# Mutating a nanobody against BolA-like protein 3

The target is BolA-like protein 3 from Rhabditidae: MIRSARQALFASFRLHSSCCGHELTAAEQKMKEMLEKGIEGCTKVEVHDISNGCGSMYDVVVEATSFKGKAKVAQHKIVTGILREQIKDMHGLTIKTKAAS

The starting nanobody, numbered sequentially along its chain: EVQLLESGGGEVQPGGSLRLSCAASGFTLSSYSMSWYRQAPGKQREWVSTIYSDGSTEYAESVKGRFTISRDNAKNTLYLQMSSLRAEDTAVYYCATITEEDDDDYGGVGKLYWGQGTLVTVKP

Folding the sequences together gives this model.
């Protein structure tokens, strides 16, 4: 959307609306990395701060081949077990998981 | 509608005991992991204990041997039995869970819920 007009240099200030090619915050990036390391066969990991950078509300999406054959509750437990320390600071969290094809 | 309601907080002397309750509504408590967290004044919230759907339990090192998490499935209620209380246990105690809701694209979505908290004060 206006990324070339915005100047890439300002991306470091965490200044943007979610609809404009949102740059990951340090917290989003850390959680994404933790999930990628902790879950075998990840094909998709998304962590989005939906509180406009306040760090209180997150959407998490994980698709992984290792989820094959697991009930949804078990898949969600794997995610929450990895993020247990981060969850303590959240007011809201949604977790979507799927076995990768 | 999912709701979690804590009770049982109060003042207690060092070495004393309290039992906290968390009444759950809108879901079957035994189907999900249930946790206790606490937040002391001016400090970050910290995890205390979890009881899993299979009945197994886990505790933070700071409370092992002094706190016991349990549940009464007939009452749909989570408990935290606290004993040998210390001044550093003074905090607001919260129960929390992640439940599963239907979703067309993913078949199920985990969603975090918190209770309102109950205050435990251990007076020196």
């Amino acid at each position: 959307m206006i990324r070339s007009a915005r100047q890439a240099l300002f991306a470091s200030f965490r200044l943007h609306s979610s609809c404009c090619g949102h740059e990951l915050t340090a917290a989003e990036q850390k959680m994404k990395e933790m999930l990628e390391k902790g879950i075998e066969g990840c094909t998709k990991v998304e962590v989005h701060d939906i509180s406009n950078g306040c760090g209180s509300m997150y959407d998490v999406v994980v698709e992984a081949t290792s989820f094959k054959g697991k009930a949804k509750v078990a898949q969600h437990k794997i995610v929450t077990g990895i993020l247990r320390e981060q969850i303590k600071d959240m007011h809201g969290l949604t977790i979507k998981t799927k076995a990768a094809s | 509608e999912v709701q979690l309601l804590e009770s049982g907080g109060g003042e207690v002397q060092p070495g004393g005991s309290l039992r906290l309750s968390c009444a759950a509504s809108g879901f079957t408590l035994s189907s999900y992991s249930m946790s206790w967290y606490r937040q002391a004044p001016g400090k970050q919230r910290e995890w205390v204990s979890t009881i899993y759907s299979d009945g197994s339990t886990e505790y933070a090192e700071s409370v092992k041997g002094r706190f016991t998490i349990s549940r009464d499935n007939a009452k749909n209620t989570l408990y935290l039995q606290m004993s040998s209380l210390r001044a550093e246990d003074t905090a607001v105690y919260y129960c929390a869970t992640i439940t599963e809701e239907d979703d067309d694209d993913y078949g199920g979505v985990g969603k975090l819920y918190w209770g309102q908290g109950t205050l435990v004060t251990v007076k020196p």

All structures and outcomes here come from computation, and none has been measured experimentally.

## Variant 1: D105M, V109Y, K111Q

All three mutations lie in CDR3, where Asp105 makes a backbone hydrogen bond to target Lys98, Val109 rests against target Lys96, and Lys111 meets target Thr94. The calculation strongly disfavors the combination, so the starting design remains the parent sequence. No reliable complex is obtained, and the blame cannot be assigned to any one mutation.

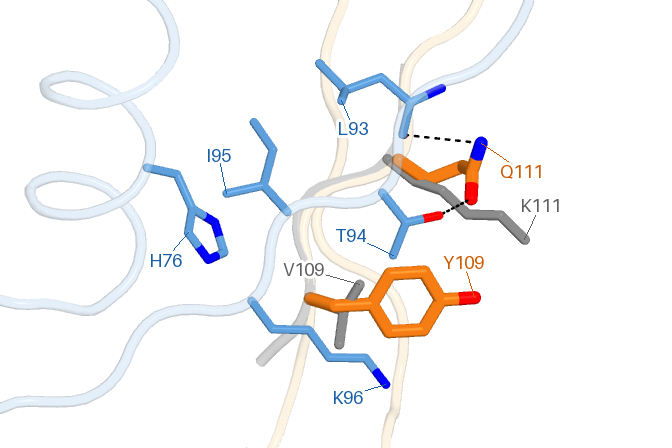
V109Y and K111Q near target Thr94 and Lys96, with old side chains gray, new ones orange and target residues blue. Dashes in these pictures mark polar contacts in a single prediction; some don't hold up in repeat predictions, and the text doesn't count them.

## Variant 2: I98Y, D103M, G108L

In CDR3, Ile98 sits against target Thr80 and Ile95. Asp103 only grazes target Lys96, as Gly108 does target Lys72, His76 and Ile95. This variant is predicted to be highly deleterious and is discarded. Its position on the target is uncertain. Crowding by tyrosine or leucine is plausible, but neither is tested alone.

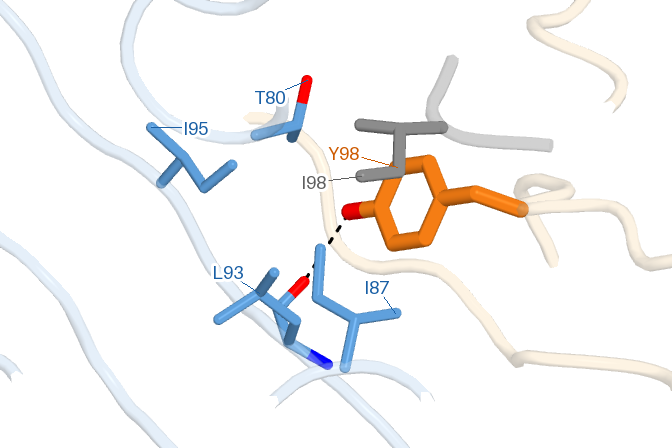
I98Y among target Thr80, Ile87, Leu93 and Ile95.

## Variant 3: T99I

Thr99 in CDR3 has no lasting contact with the target. With isoleucine here, the nanobody is expected to be a weaker binder than the parent sequence, so threonine stays. Isoleucine does not engage the target either, and the contacts leave the result unexplained.

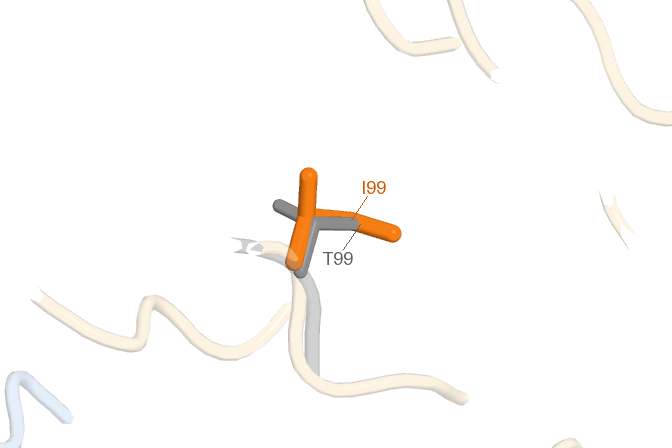
T99I, with no target residue near enough to show.

## Variant 4: S33D

Ser33 in CDR1 lightly brushes target Lys77. Aspartate is favored by the calculation and enters the parent sequence. Asp33 forms a salt bridge with that lysine, while binder Tyr52 loses contact with it and binder Glu100 leaves target Lys72. Pairing opposite charges probably outweighs the lost packing.

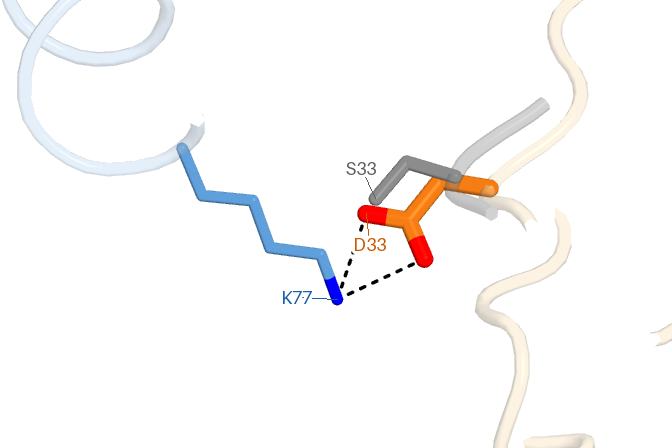
S33D beside target Lys77.

## Variant 5: D103G, D105E, Y106D

In CDR3, Asp103 skims target Lys96 and Asp105 has its backbone bond to target Lys98. Tyr106 lies across target Val61, Lys96, Thr97 and Lys98, with a backbone hydrogen bond to target Lys72. The variant is expected to be a much weaker binder and is dropped.

Gly103 and Glu105 make no steady contacts, and Asp106 hardly reaches target Thr97 and Lys98. Binder Glu100 also separates from target Val73 and His76. Losing the aromatic ring may cost more than a new salt bridge from binder Asp104 to target Lys96 returns, although the mutations' effects cannot be separated.

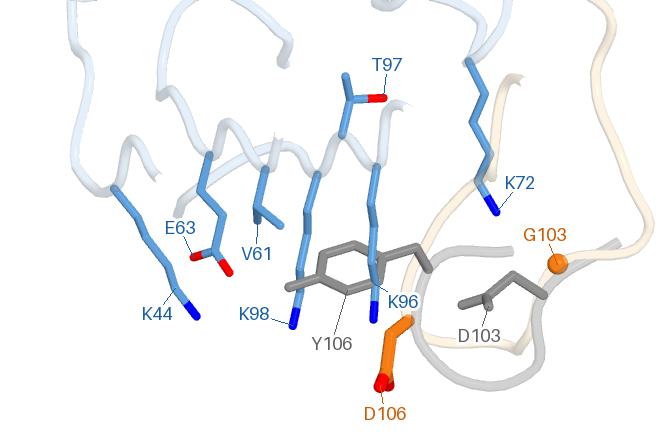
Y106D and D103G with target residues including Val61, Lys72, Lys96, Thr97 and Lys98.

## Variant 6: D102P

Asp102 in CDR3 makes no consistent target contact. Proline is predicted to be beneficial and is carried forward. It also stays clear of the target, though binder Glu100 regains contact with target Lys72. Because proline restricts backbone rotation, it may help hold the loop in a suitable shape.

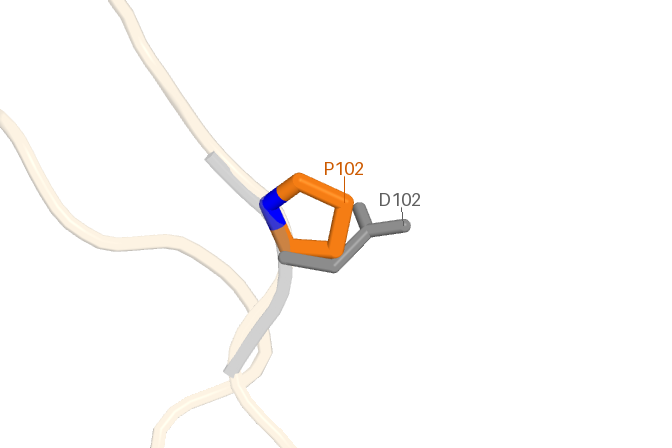
D102P, with no target residue within drawing range.

## Variant 7: E58D

Glu58 in CDR2 pairs with target Arg84 in the starting model but has no steady partner in the current parent sequence. Shortening it is predicted to be neutral, and glutamate is kept. Asp58 finds no partner either, which likely explains why this conservative exchange matters little.

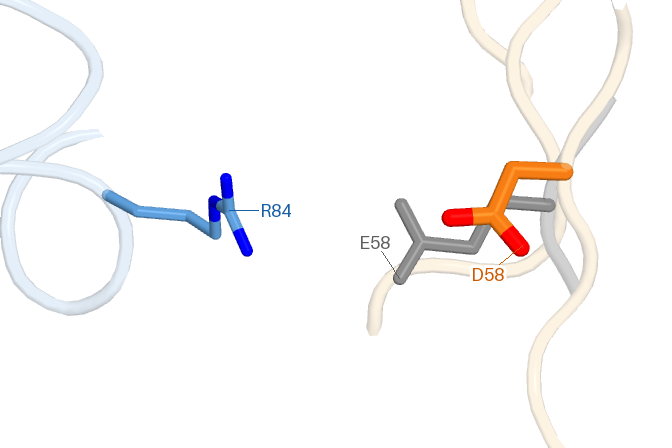
E58D near target Arg84.

## Variant 8: L112Y

Leu112 in CDR3 nestles against target Ile87, Gly92 and Leu93, sharing a main-chain hydrogen bond with the last. Tyrosine is disfavored by the calculation and is not retained.

Tyr112 preserves these contacts, reaches target Met90 and hydrogen-bonds to the backbone of target Ile87. Elsewhere, new hydrogen bonds appear, but the losses include the salt bridge from binder Asp33 to target Lys77. The larger ring may shift how the nanobody sits, offsetting its local gains.

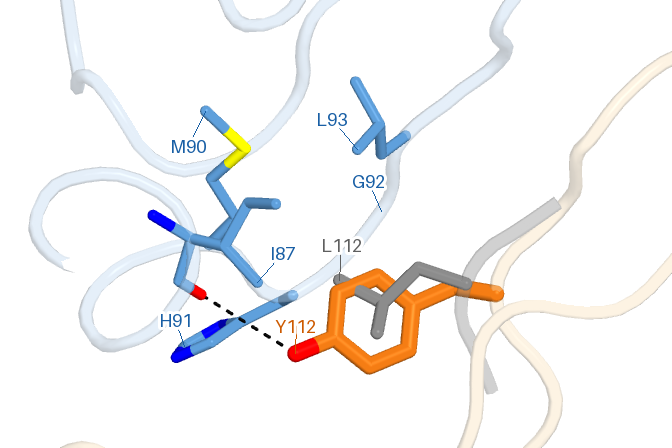
L112Y among target Ile87, Met90, Gly92 and Leu93.

## Variant 9: V109W

Val109 in CDR3 leans on target Lys96. Tryptophan is predicted to be strongly deleterious, so valine remains. Trp109 touches target Thr94 as well as Lys96, but binder Asp105 loses its backbone bond to target Lys98. A bulky ring may displace the loop from the target strand, a reading that also fits the tyrosine in variant 1.

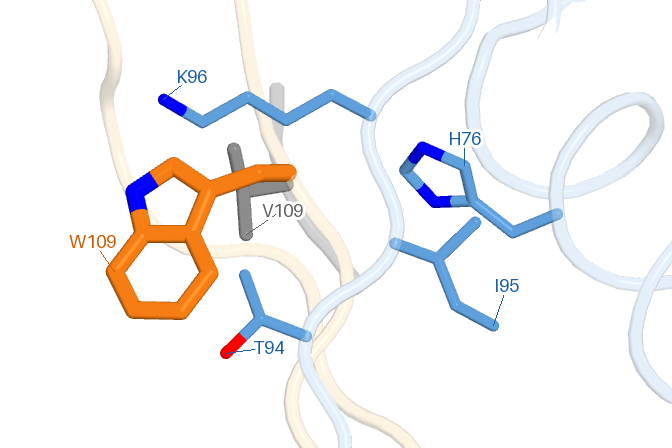
V109W alongside target Thr94, Ile95 and Lys96.

## Variant 10: G108S

Gly108 in CDR3 makes only glancing contact with target Lys72, His76 and Ile95. The serine variant is expected to be a stronger binder and becomes the parent sequence. Ser108 settles against target Lys72 in place of binder Glu100, and binder Val109 gains contact with target Thr94. A small side chain seems to fill space that glycine leaves empty.

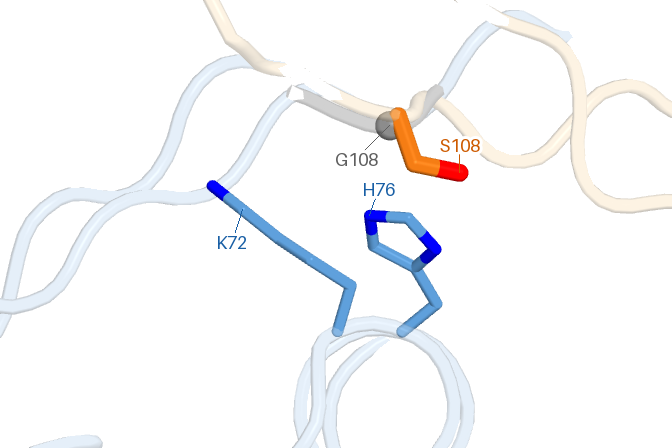
G108S next to target Lys72 and His76.

## Variant 11: D33S, S108L, G110Y

Asp33 in CDR1 pairs with target Lys77. In CDR3, Ser108 touches target Lys72, and the Gly110 backbone hydrogen-bonds to target His76 and the main chain of target Ile95. These mutations are heavily disfavored by the calculation and are set aside. No dependable binding geometry emerges. Tyrosine may not fit where the backbones approach so closely, but the other changes could contribute.

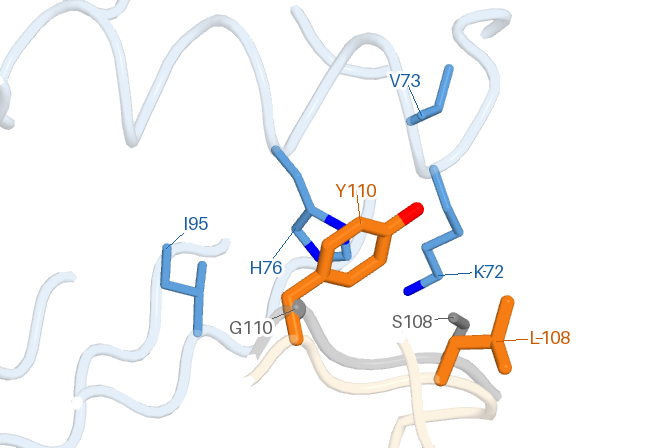
G110Y and S108L near target Lys72, Val73, His76 and Ile95.

## Variant 12: S31D, T99V, G110A

Ser31 in CDR1 and Thr99 in CDR3 lack steady target contacts, while Gly110 bonds through its backbone to target His76 and Ile95. The combination is predicted to be beneficial, and all three mutations join the parent sequence.

Asp31 makes a backbone hydrogen bond to target Lys77, and Val99 remains out of contact. Ala110 keeps the main-chain bond to target Ile95 and fits against both that residue and target His76. Binder Tyr37, Trp47 and Tyr52 gain contacts with target Ile87, Lys88 and Arg84, respectively, although the losses include binder Asp33's salt bridge. Alanine's methyl group may fill a small gap, but its contribution is not isolated.

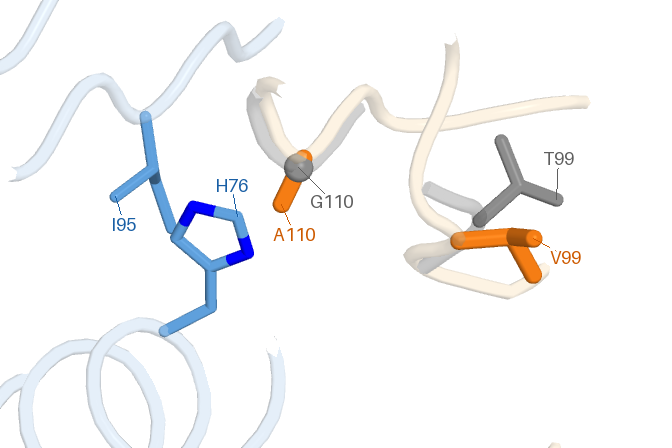
G110A and T99V, shown with target His76 and Ile95.

## Variant 13: P102D, S108L, A110G

Within CDR3, Pro102 has no stable target contact, Ser108 now only skims target Lys72 and His76, and Ala110 lies against target His76 and Ile95. The calculation disfavors this variant, leaving the parent sequence unchanged.

Asp102 has no partner, Leu108 touches target Lys72, and Gly110 keeps the main-chain bond without alanine's packing. Removing the proline and the methyl group may loosen the loop, though leucine could also be responsible.

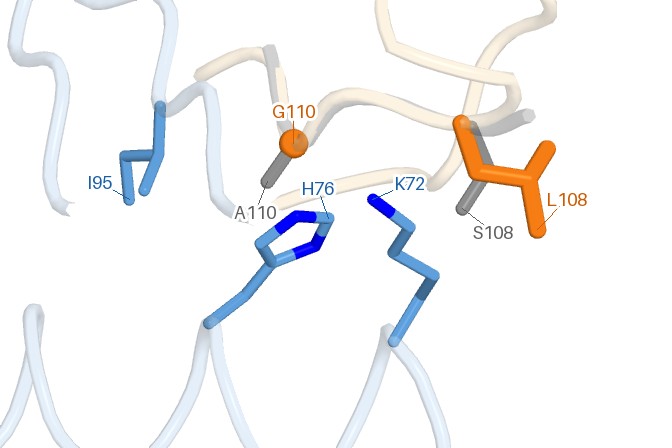
A110G and S108L beside target Lys72, His76 and Ile95.

## Variant 14: Y52T

Tyr52 in CDR2 rests against target Arg84. Threonine is predicted to be neutral and is not adopted. Thr52 loses the contact, but binder Glu58 forms a salt bridge with the same arginine, which may compensate.

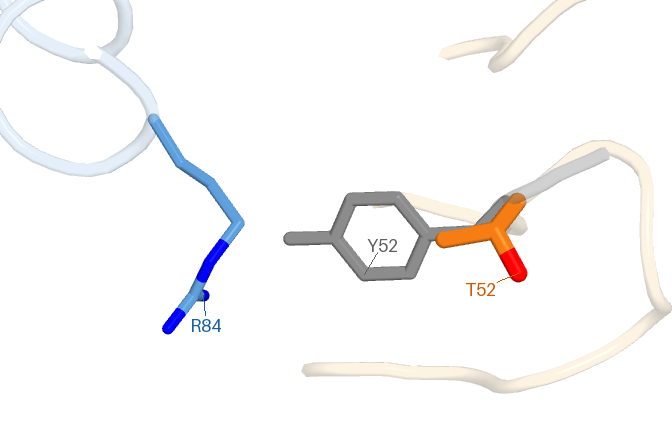
Y52T near target Arg84.

## Variant 15: Y52W

The same CDR2 tyrosine, in contact with target Arg84, now becomes tryptophan. The calculation neither favors nor disfavors the change, so tyrosine stays. Trp52 maintains the arginine contact, and binder Lys111 meets target Thr94. Together with the threonine result, this suggests that side-chain size matters little here.

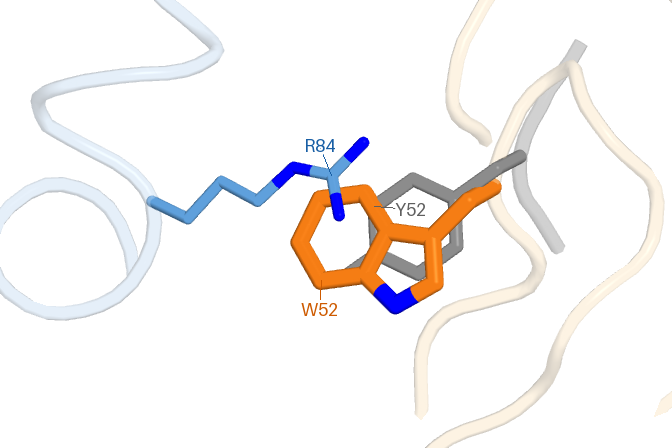
Y52W beside target Arg84.

## Variant 16: E100N

Glu100 in CDR3 lies against target Val73 and His76 and hydrogen-bonds to the histidine. A weaker binder is expected with asparagine, so glutamate is retained. Asn100 keeps the hydrogen bond but loses the packing. Glutamate's extra length probably helps it cover this helix, and its charge may suit the nearby target lysines.

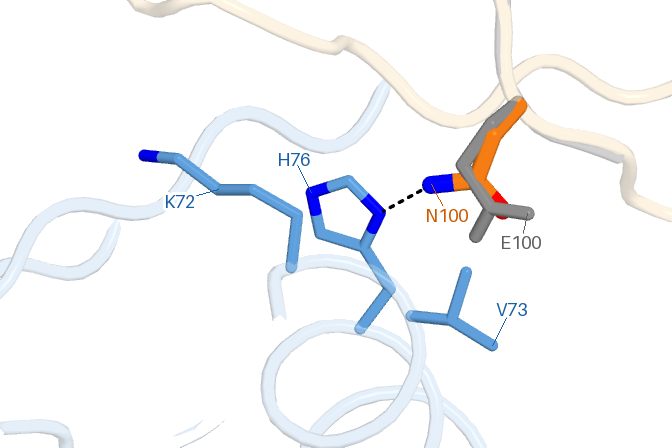
E100N with target Lys72, Val73 and His76.

## Variant 17: D31K, E58Y, Y106E

Asp31 in CDR1 has a backbone bond to target Lys77. Glu58 in CDR2 now pairs with target Lys88, close to the like-charged target Glu85. Tyr106 in CDR3 covers target Lys96, Thr97 and Lys98 and bonds through its backbone to target Lys72. The set is predicted to be deleterious and is rejected.

Lys31 and Tyr58 make no lasting contacts. Glu106 keeps the backbone bond and adds a salt bridge to target Lys72, but along the target strand it retains only Lys98. New salt bridges here and elsewhere apparently fail to repay the combined losses.

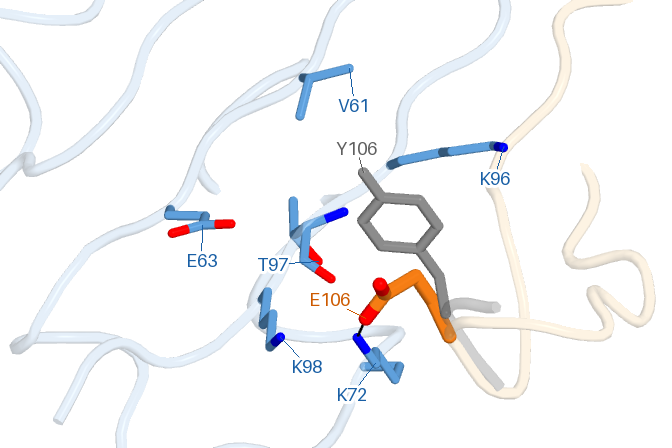
Y106E with target residues including Lys72, Lys96, Thr97 and Lys98.

## What this target wants from a binder

The best design overall is variant 12, which carries S31D, S33D, T99V, D102P, G108S and G110A. It is strongly favored over the starting nanobody by the calculation, and its interface is modelled with confidence.

Its sequence is: EVQLLESGGGEVQPGGSLRLSCAASGFTLSDYDMSWYRQAPGKQREWVSTIYSDGSTEYAESVKGRFTISRDNAKNTLYLQMSSLRAEDTAVYYCATIVEEPDDDYGSVAKLYWGQGTLVTVKP

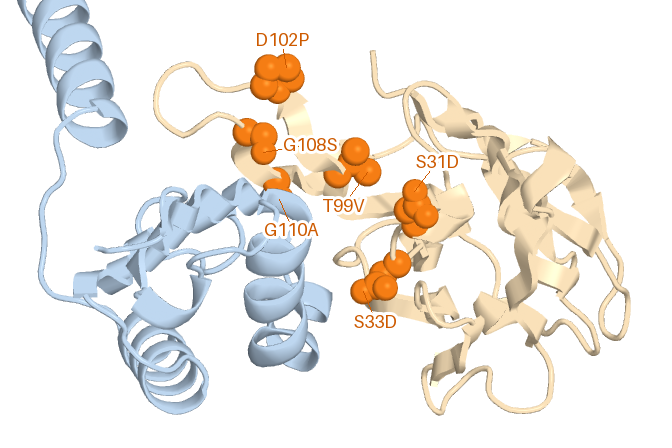
The final complex, with the target pale blue, the binder pale orange and side chains that differ from the start as orange spheres.

The predictions favor a CDR3 that runs along the target strand, with binder positions 110 and 112 making main-chain bonds to target Ile95 and Leu93. Modest side chains suit this stretch: serine at 108, valine at 109, leucine at 112 and probably alanine at 110. Every variant placing an aromatic ring at 109, 110 or 112 is disfavored.

Nearby, the predictions prefer binder Glu100 against target Val73 and His76. They also support a hydrophobic Ile98 and an aromatic Tyr106 in the binder, though only through combined mutations. Framework Tyr37, Arg45, Trp47 and Trp114 cover the region around target Lys88 and His91, but are never varied.

An acidic CDR1 near target Lys77 is favored, although the salt bridge from binder Asp33 is absent from the final model. Proline at binder position 102 helps without a target contact, while position 52 tolerates smaller and larger residues. Overall, the predictions favor small adjustments that preserve the existing fit over bulky additions or the exchange of aromatic packing for charge.